# Designing a minibinder against a CheX-like domain

The target is a chemotaxis phosphatase CheX-like domain-containing protein from Gammaproteobacteria. Its site is mostly helical, with hydrophobic side chains bordered by charged ones.

Target sequence: MLPIAPDQNAVALFADALFELAESIWHALLEMDVQRSDDPVADLSEDGILTGCVHLTGDWRGSVSLICPKRLARQTAAAMFKTTPAAITETEMQDAIGELTHMLGGNLKSLLPTPCHLSPPAVVEGYTILTKGRIVEQILLRCENQPLHIILFEFEREESS

Starting 90-residue binder: RISLEELIEENEDAFENAFEFADERGKSVKFKLRLPNGEFANDDDDFDIDEDDLEDIIDELEGFEFDDDNSFYPLPAESGARLIIIFIPR

The structures are predicted, and every binding verdict is computed from them rather than measured. Each candidate is built on and compared with the reference, the best design so far. Mutated residues always belong to the binder.

## 1. K32->N, R34->H, S71->T

On the first strand, K32 forms a salt bridge with target E31 and touches A28, while R34 pairs with E23 and hydrogen-bonds to S24. Loop residue S71 hydrogen-bonds to target E99.

For predicted binding, these mutations are very harmful. No reliable complex emerges. Removing two positive charges opposite glutamates is a plausible cause.

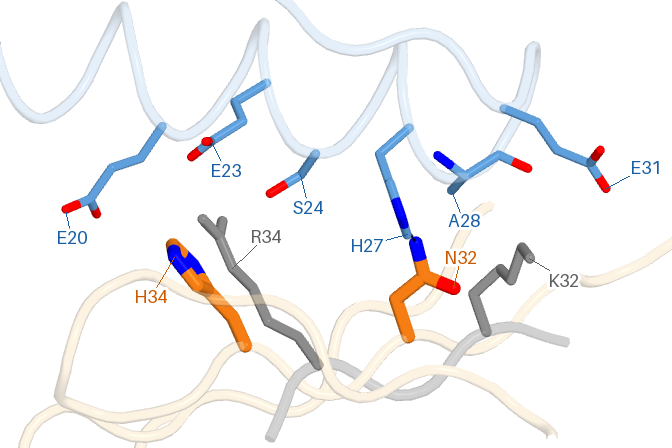
R34->H and K32->N near target E23, S24 and E31, with old side chains gray, new ones orange and target residues blue. Here and below, any dashes link polar atoms that lie close in one sampled model; only those that persist from model to model count as bonds in the text.

## 2. K27->R, I86->A

Loop residue K27 has no steady partner. I86, on the third strand, rests against target A28 and L29.

This variant may well bind far less tightly, according to the model. Its placement is uncertain, leaving no contacts to explain the loss.

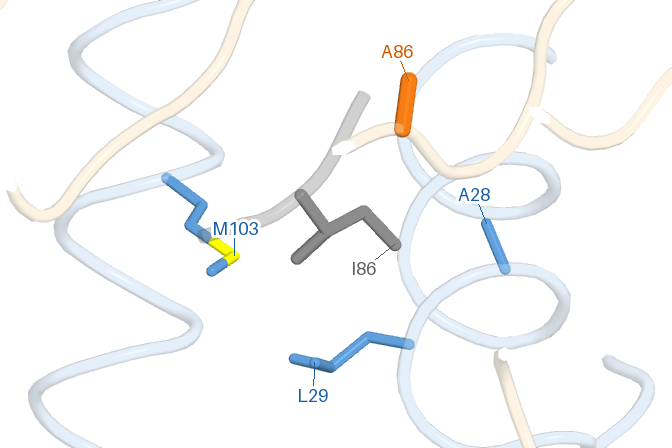
I86->A overlaid on the reference pose, near target A28, L29 and M103.

## 3. K27->R, N42->S, G63->S

Neither the loop residues K27 and N42 nor helical G63 contacts the target consistently.

If these mutations are introduced, predicted binding stays about the same. The replacements find no steady partners either, which probably explains it. The reference is still the starting design.

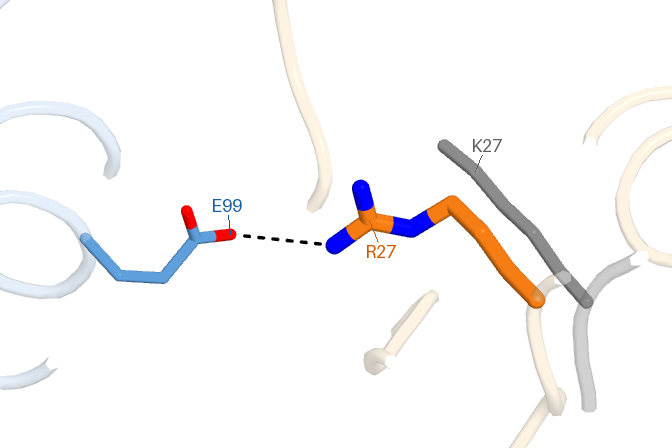
K27->R beside target E99.

## 4. K27->R, P74->Q, I84->L

K27 is unpaired, second-strand P74 lies against target N107, and third-strand I84 touches A28.

This binder is predicted to stick better and becomes the reference. R27 now forms a salt bridge with target E99, which loses its hydrogen bond to binder S71. Q74 grazes L21 and S24, L84 grazes S24 and A28, and binder R82 pairs with E20. The new charge pairs may help, although K27->R brought no gain in earlier combinations.

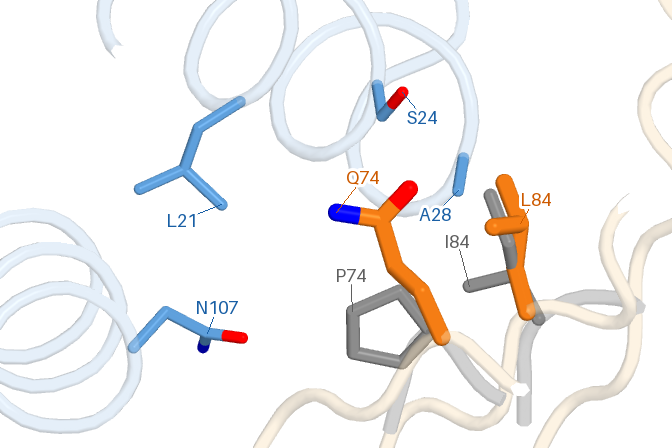
I84->L and P74->Q near target L21, S24, A28 and N107.

## 5. K30->Y, F72->M, I86->L

First-strand K30 hydrogen-bonds to the backbone of target A28, and I86 covers A28 and L29. Second-strand F72 nestles among target L21, S24, I25, M103 and N107, with a backbone hydrogen bond to N107.

Given these mutations, predicted binding drops sharply, and the model cannot place the binder reliably. Flexible methionine may fill the site less well than a flat ring, though the other mutations could contribute.

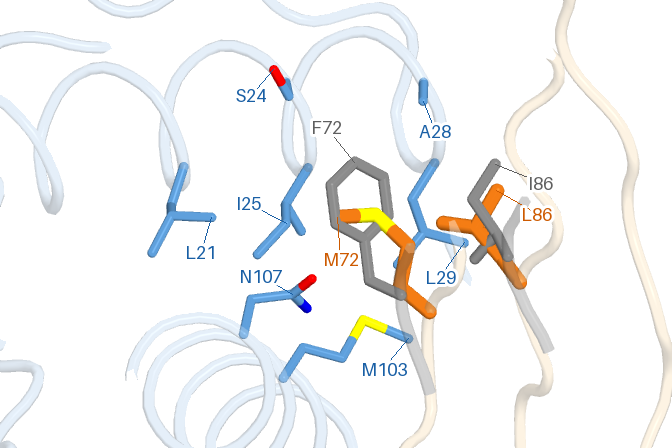
F72->M and I86->L near target L21, I25, A28, L29 and M103.

## 6. K30->Q, R34->K, I88->L

K30 bonds to the backbone of target A28, R34 engages E23 and S24, and third-strand I88 touches L29.

Bearing these substitutions, the binder is predicted to bind less strongly. L88 still meets L29, but Q30 only brushes A28 and K82. K34 keeps S24 and loses the E23 salt bridge, suggesting that arginine's reach and forked tip matter beyond its charge.

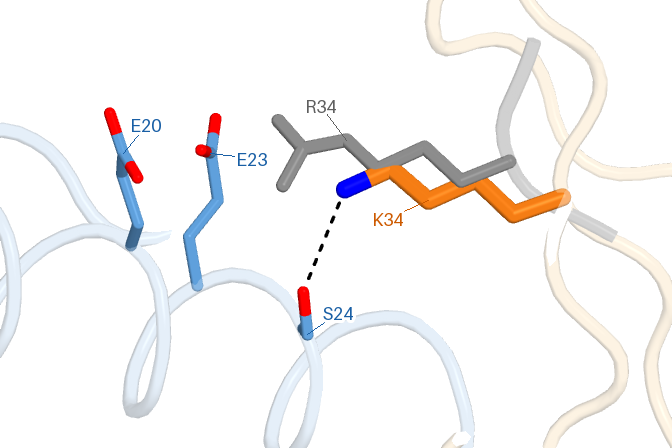
R34->K near target E20, E23 and S24.

## 7. L84->Q, I86->H

On the third strand, L84 lightly touches target S24 and A28, while I86 covers A28 and L29.

For predicted binding, the pair is harmful. Q84 hydrogen-bonds to S24, H86 leaves L29 for S24 and A28, and the binder shifts, separating its F72 from target I25. Polar groups seem poorly suited to this largely nonpolar patch.

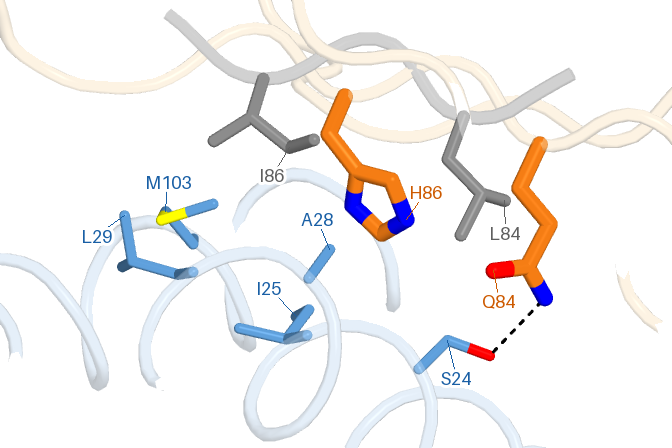
I86->H and L84->Q near target S24, I25, A28 and L29.

## 8. D68->P, I86->A, F87->L

Loop residue D68 has no steady partner. I86 touches target A28 and L29, and neighboring F87 skims M103.

The model suggests this variant may well bind more tightly, so it becomes the reference. P68 stays unengaged, A86 keeps both partners, and L87 grazes L29 and M103. Binder L84 settles against S24 and A28, and binder K32 reaches H27. Smaller side chains may let the sheet sit closer, but I86->A also appeared in candidate 2, so context evidently matters.

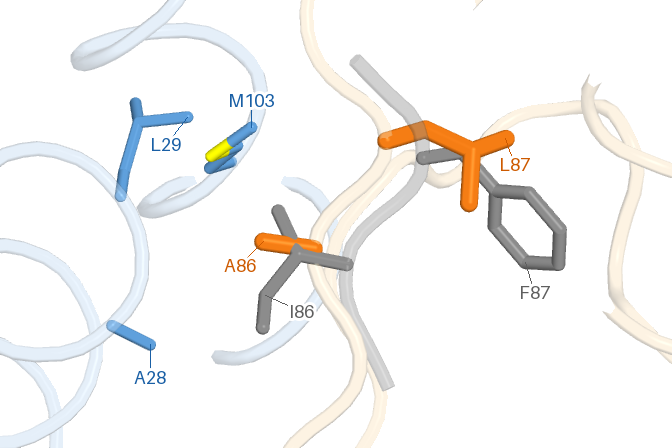
I86->A and F87->L near target A28, L29 and M103.

## 9. E9->D, N70->D, L84->F

E9, in the first helix, has no steady partner. Loop residue N70 touches target G106 and hydrogen-bonds to N107, while L84 covers S24 and A28.

If these mutations are introduced, binding is expected to weaken greatly. D9 stays unengaged, and D70 loses the hydrogen bond, only skimming G106 and K109. F84 keeps its partners, but the binder's salt bridges to E20 and E23 vanish, as does the contact between F72 and target L21. The bulkier ring may be wedging the surfaces apart.

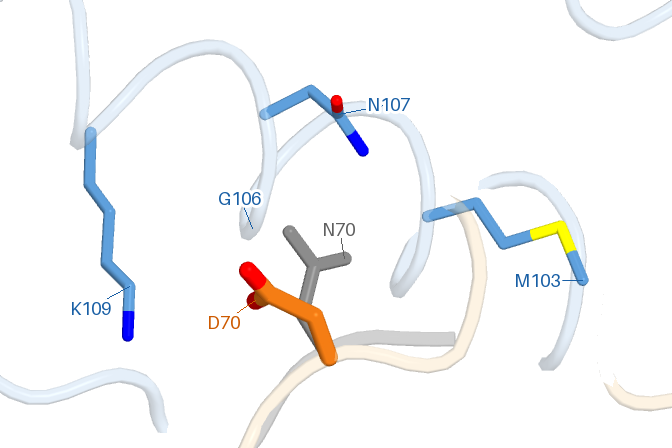
N70->D near target G106, N107 and K109.

## 10. R27->L, K32->R, S71->G

R27 pairs with target E99. K32 pairs with E31 and lies along H27 and A28, while S71 grazes E99 and M103.

This binder is predicted to stick worse than the reference. R32 preserves its salt bridge and G71 still skims M103, but L27 has no steady partner. Losing the E99 pairing is the likeliest cost.

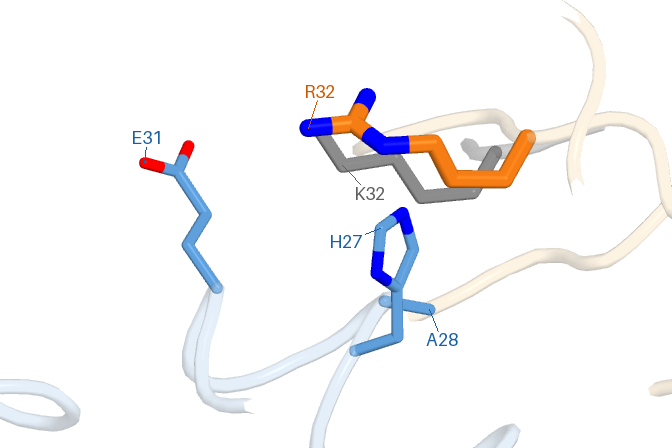
K32->R near target H27, A28 and E31.

## 11. N17->K, I88->A

N17, in the second helix, makes no lasting contact. I88 leans on target L29.

Given these mutations, predicted binding rises, and both carry forward. K17 stays unengaged and A88 only grazes L29. Binder K30 trades a salt bridge with E31 for contact with L29 and a hydrogen bond to its backbone, possibly using room freed by alanine. Binder R82 loses its E20 pairing.

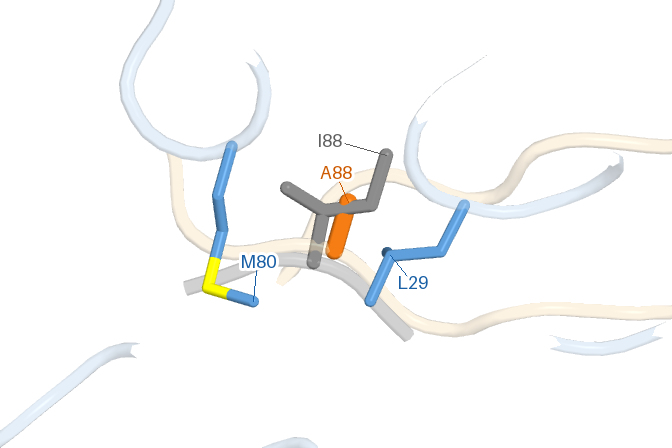
I88->A near target L29 and M80.

## 12. F40->L, P89->A

Both are loop residues. F40 spreads over target E23, S24 and H27, and P89 meets M80 and F81.

Bearing these substitutions, the binder is predicted to bind far less strongly and has no dependable placement. Both mutations shrink hydrophobic contact surfaces, so either could be responsible.

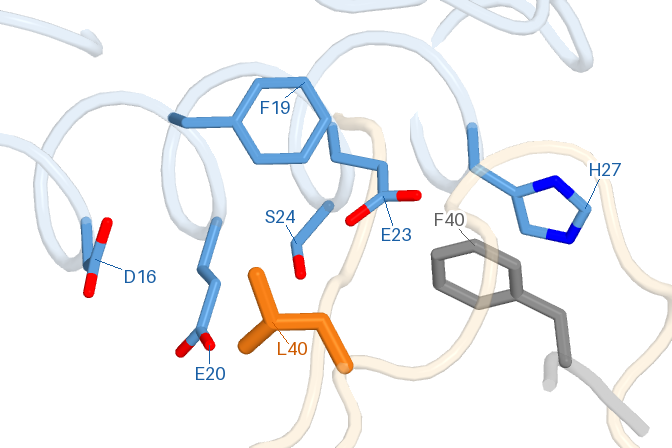
F40->L overlaid on the reference pose, near target E23, S24 and H27.

## 13. K30->D, K32->Q, S71->L

K30 holds target L29, K32 pairs with E31 beside H27 and A28, and S71 grazes E99 and M103.

For predicted binding, this set is very harmful. Q32 hydrogen-bonds to H27 and L71 reaches H102 and M103, but the E31 salt bridge and the bond to L29's backbone are gone. Replacing two lysines with an acid and an amide probably suits the area around E31 poorly.

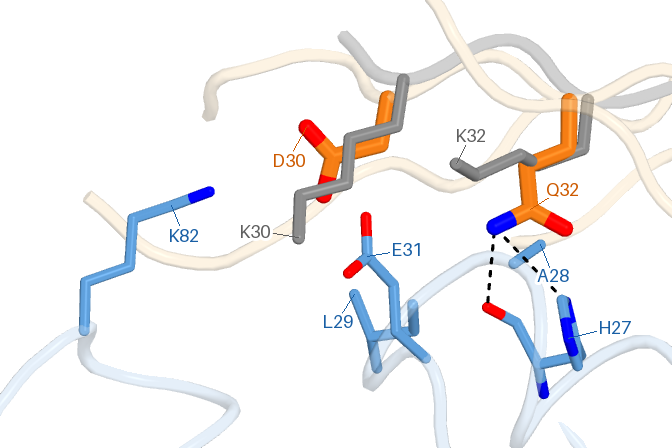
K32->Q and K30->D near target H27, L29, E31 and K82.

## 14. K32->V, D69->L, A88->R

K32 pairs with target E31, loop residue D69 brushes H102, K109 and L118, and A88 skims L29.

This variant may well bind as tightly as the reference, by prediction, and is not carried forward. V32 keeps H27 and A28, while L69 grazes H102. Binder R88 and K30 now pair with E31, and R88 also takes over the bond to L29's backbone, though it approaches positively charged target K82. These contacts seem to compensate for losing K32.

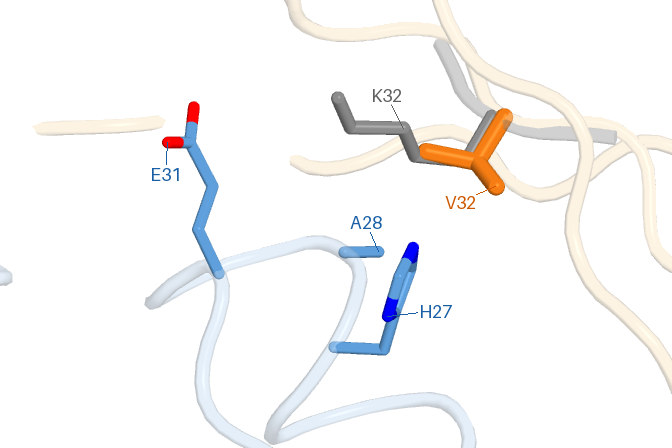
K32->V near target H27, A28 and E31.

## 15. F72->Y, A86->K

F72 sits among target L21, S24, I25 and M103, and A86 faces A28 and L29.

If both mutations are introduced, predicted binding weakens greatly, with no trustworthy complex. Burying a hydroxyl or a charge among nonpolar residues is probably costly, but the two effects cannot be separated.

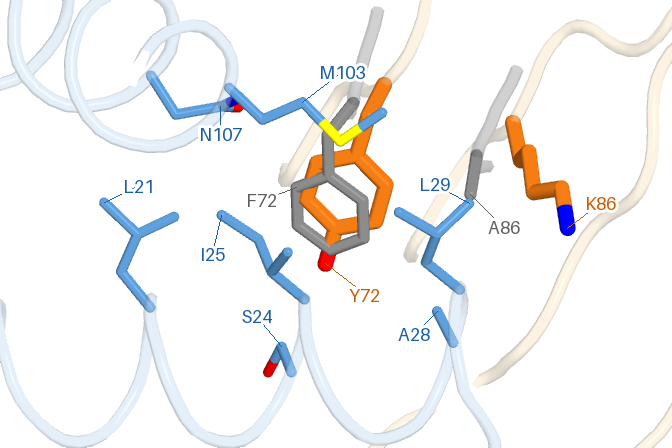
F72->Y and A86->K near target L21, I25, A28, L29 and M103.

## 16. F40->H, R82->L, L87->M

F40 covers target E23, S24 and H27. On the third strand, R82 grazes E20 and S24, and L87 grazes L29, E99 and M103.

This binder is predicted to stick worse. L82 disengages and M87 only skims M103. H40 hydrogen-bonds to E23 but leaves S24, and binder R34 loses its E23 salt bridge, so histidine may be competing for that glutamate.

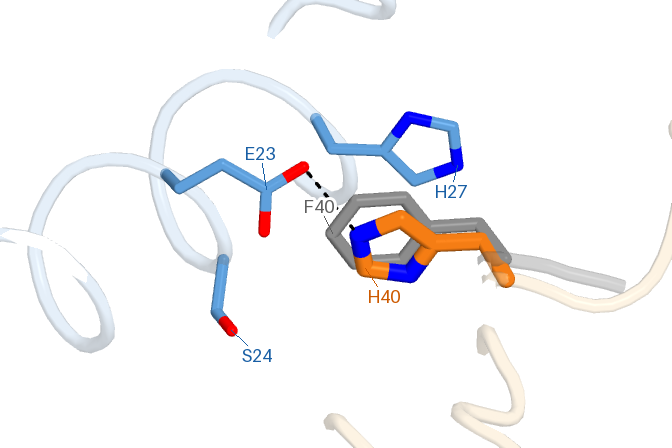
F40->H near target E23, S24 and H27.

## What this target wants

The best design is candidate 11, which carries N17->K, K27->R, D68->P, P74->Q, I84->L, I86->A, F87->L and I88->A. Its modelled interface is confident, and it is predicted to bind far better than the start.

Final sequence: RISLEELIEENEDAFEKAFEFADERGRSVKFKLRLPNGEFANDDDDFDIDEDDLEDIIDELEGFEFDPDNSFYQLPAESGARLLIALAPR

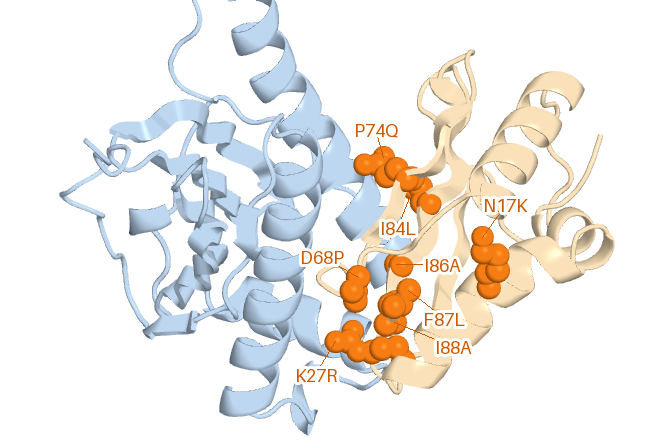
The final complex, with the target pale blue, the binder pale orange and mutated side chains as orange spheres.

Since mutations came in groups, the lessons for individual positions are inferences. The predictions favor a nonpolar center: binder F72 against target L21, I25 and M103, with a backbone bond to N107, and modest side chains such as L84 and A86 over A28 and L29. Binder F40 covers E23, S24 and H27, and P89 meets M80 and F81.

Around that center, they favor complementary charges: binder R34 to target E23, R27 to E99, and K32 or a nearby positive residue to E31. Binder D67 also pairs with target K109, N70 rests on G106, and K30 bonds to L29's backbone.

They disfavor polar or bulky residues at binder positions 84 and 86, replacing F40 or F72, and stripping positive charge from opposite the target's glutamates.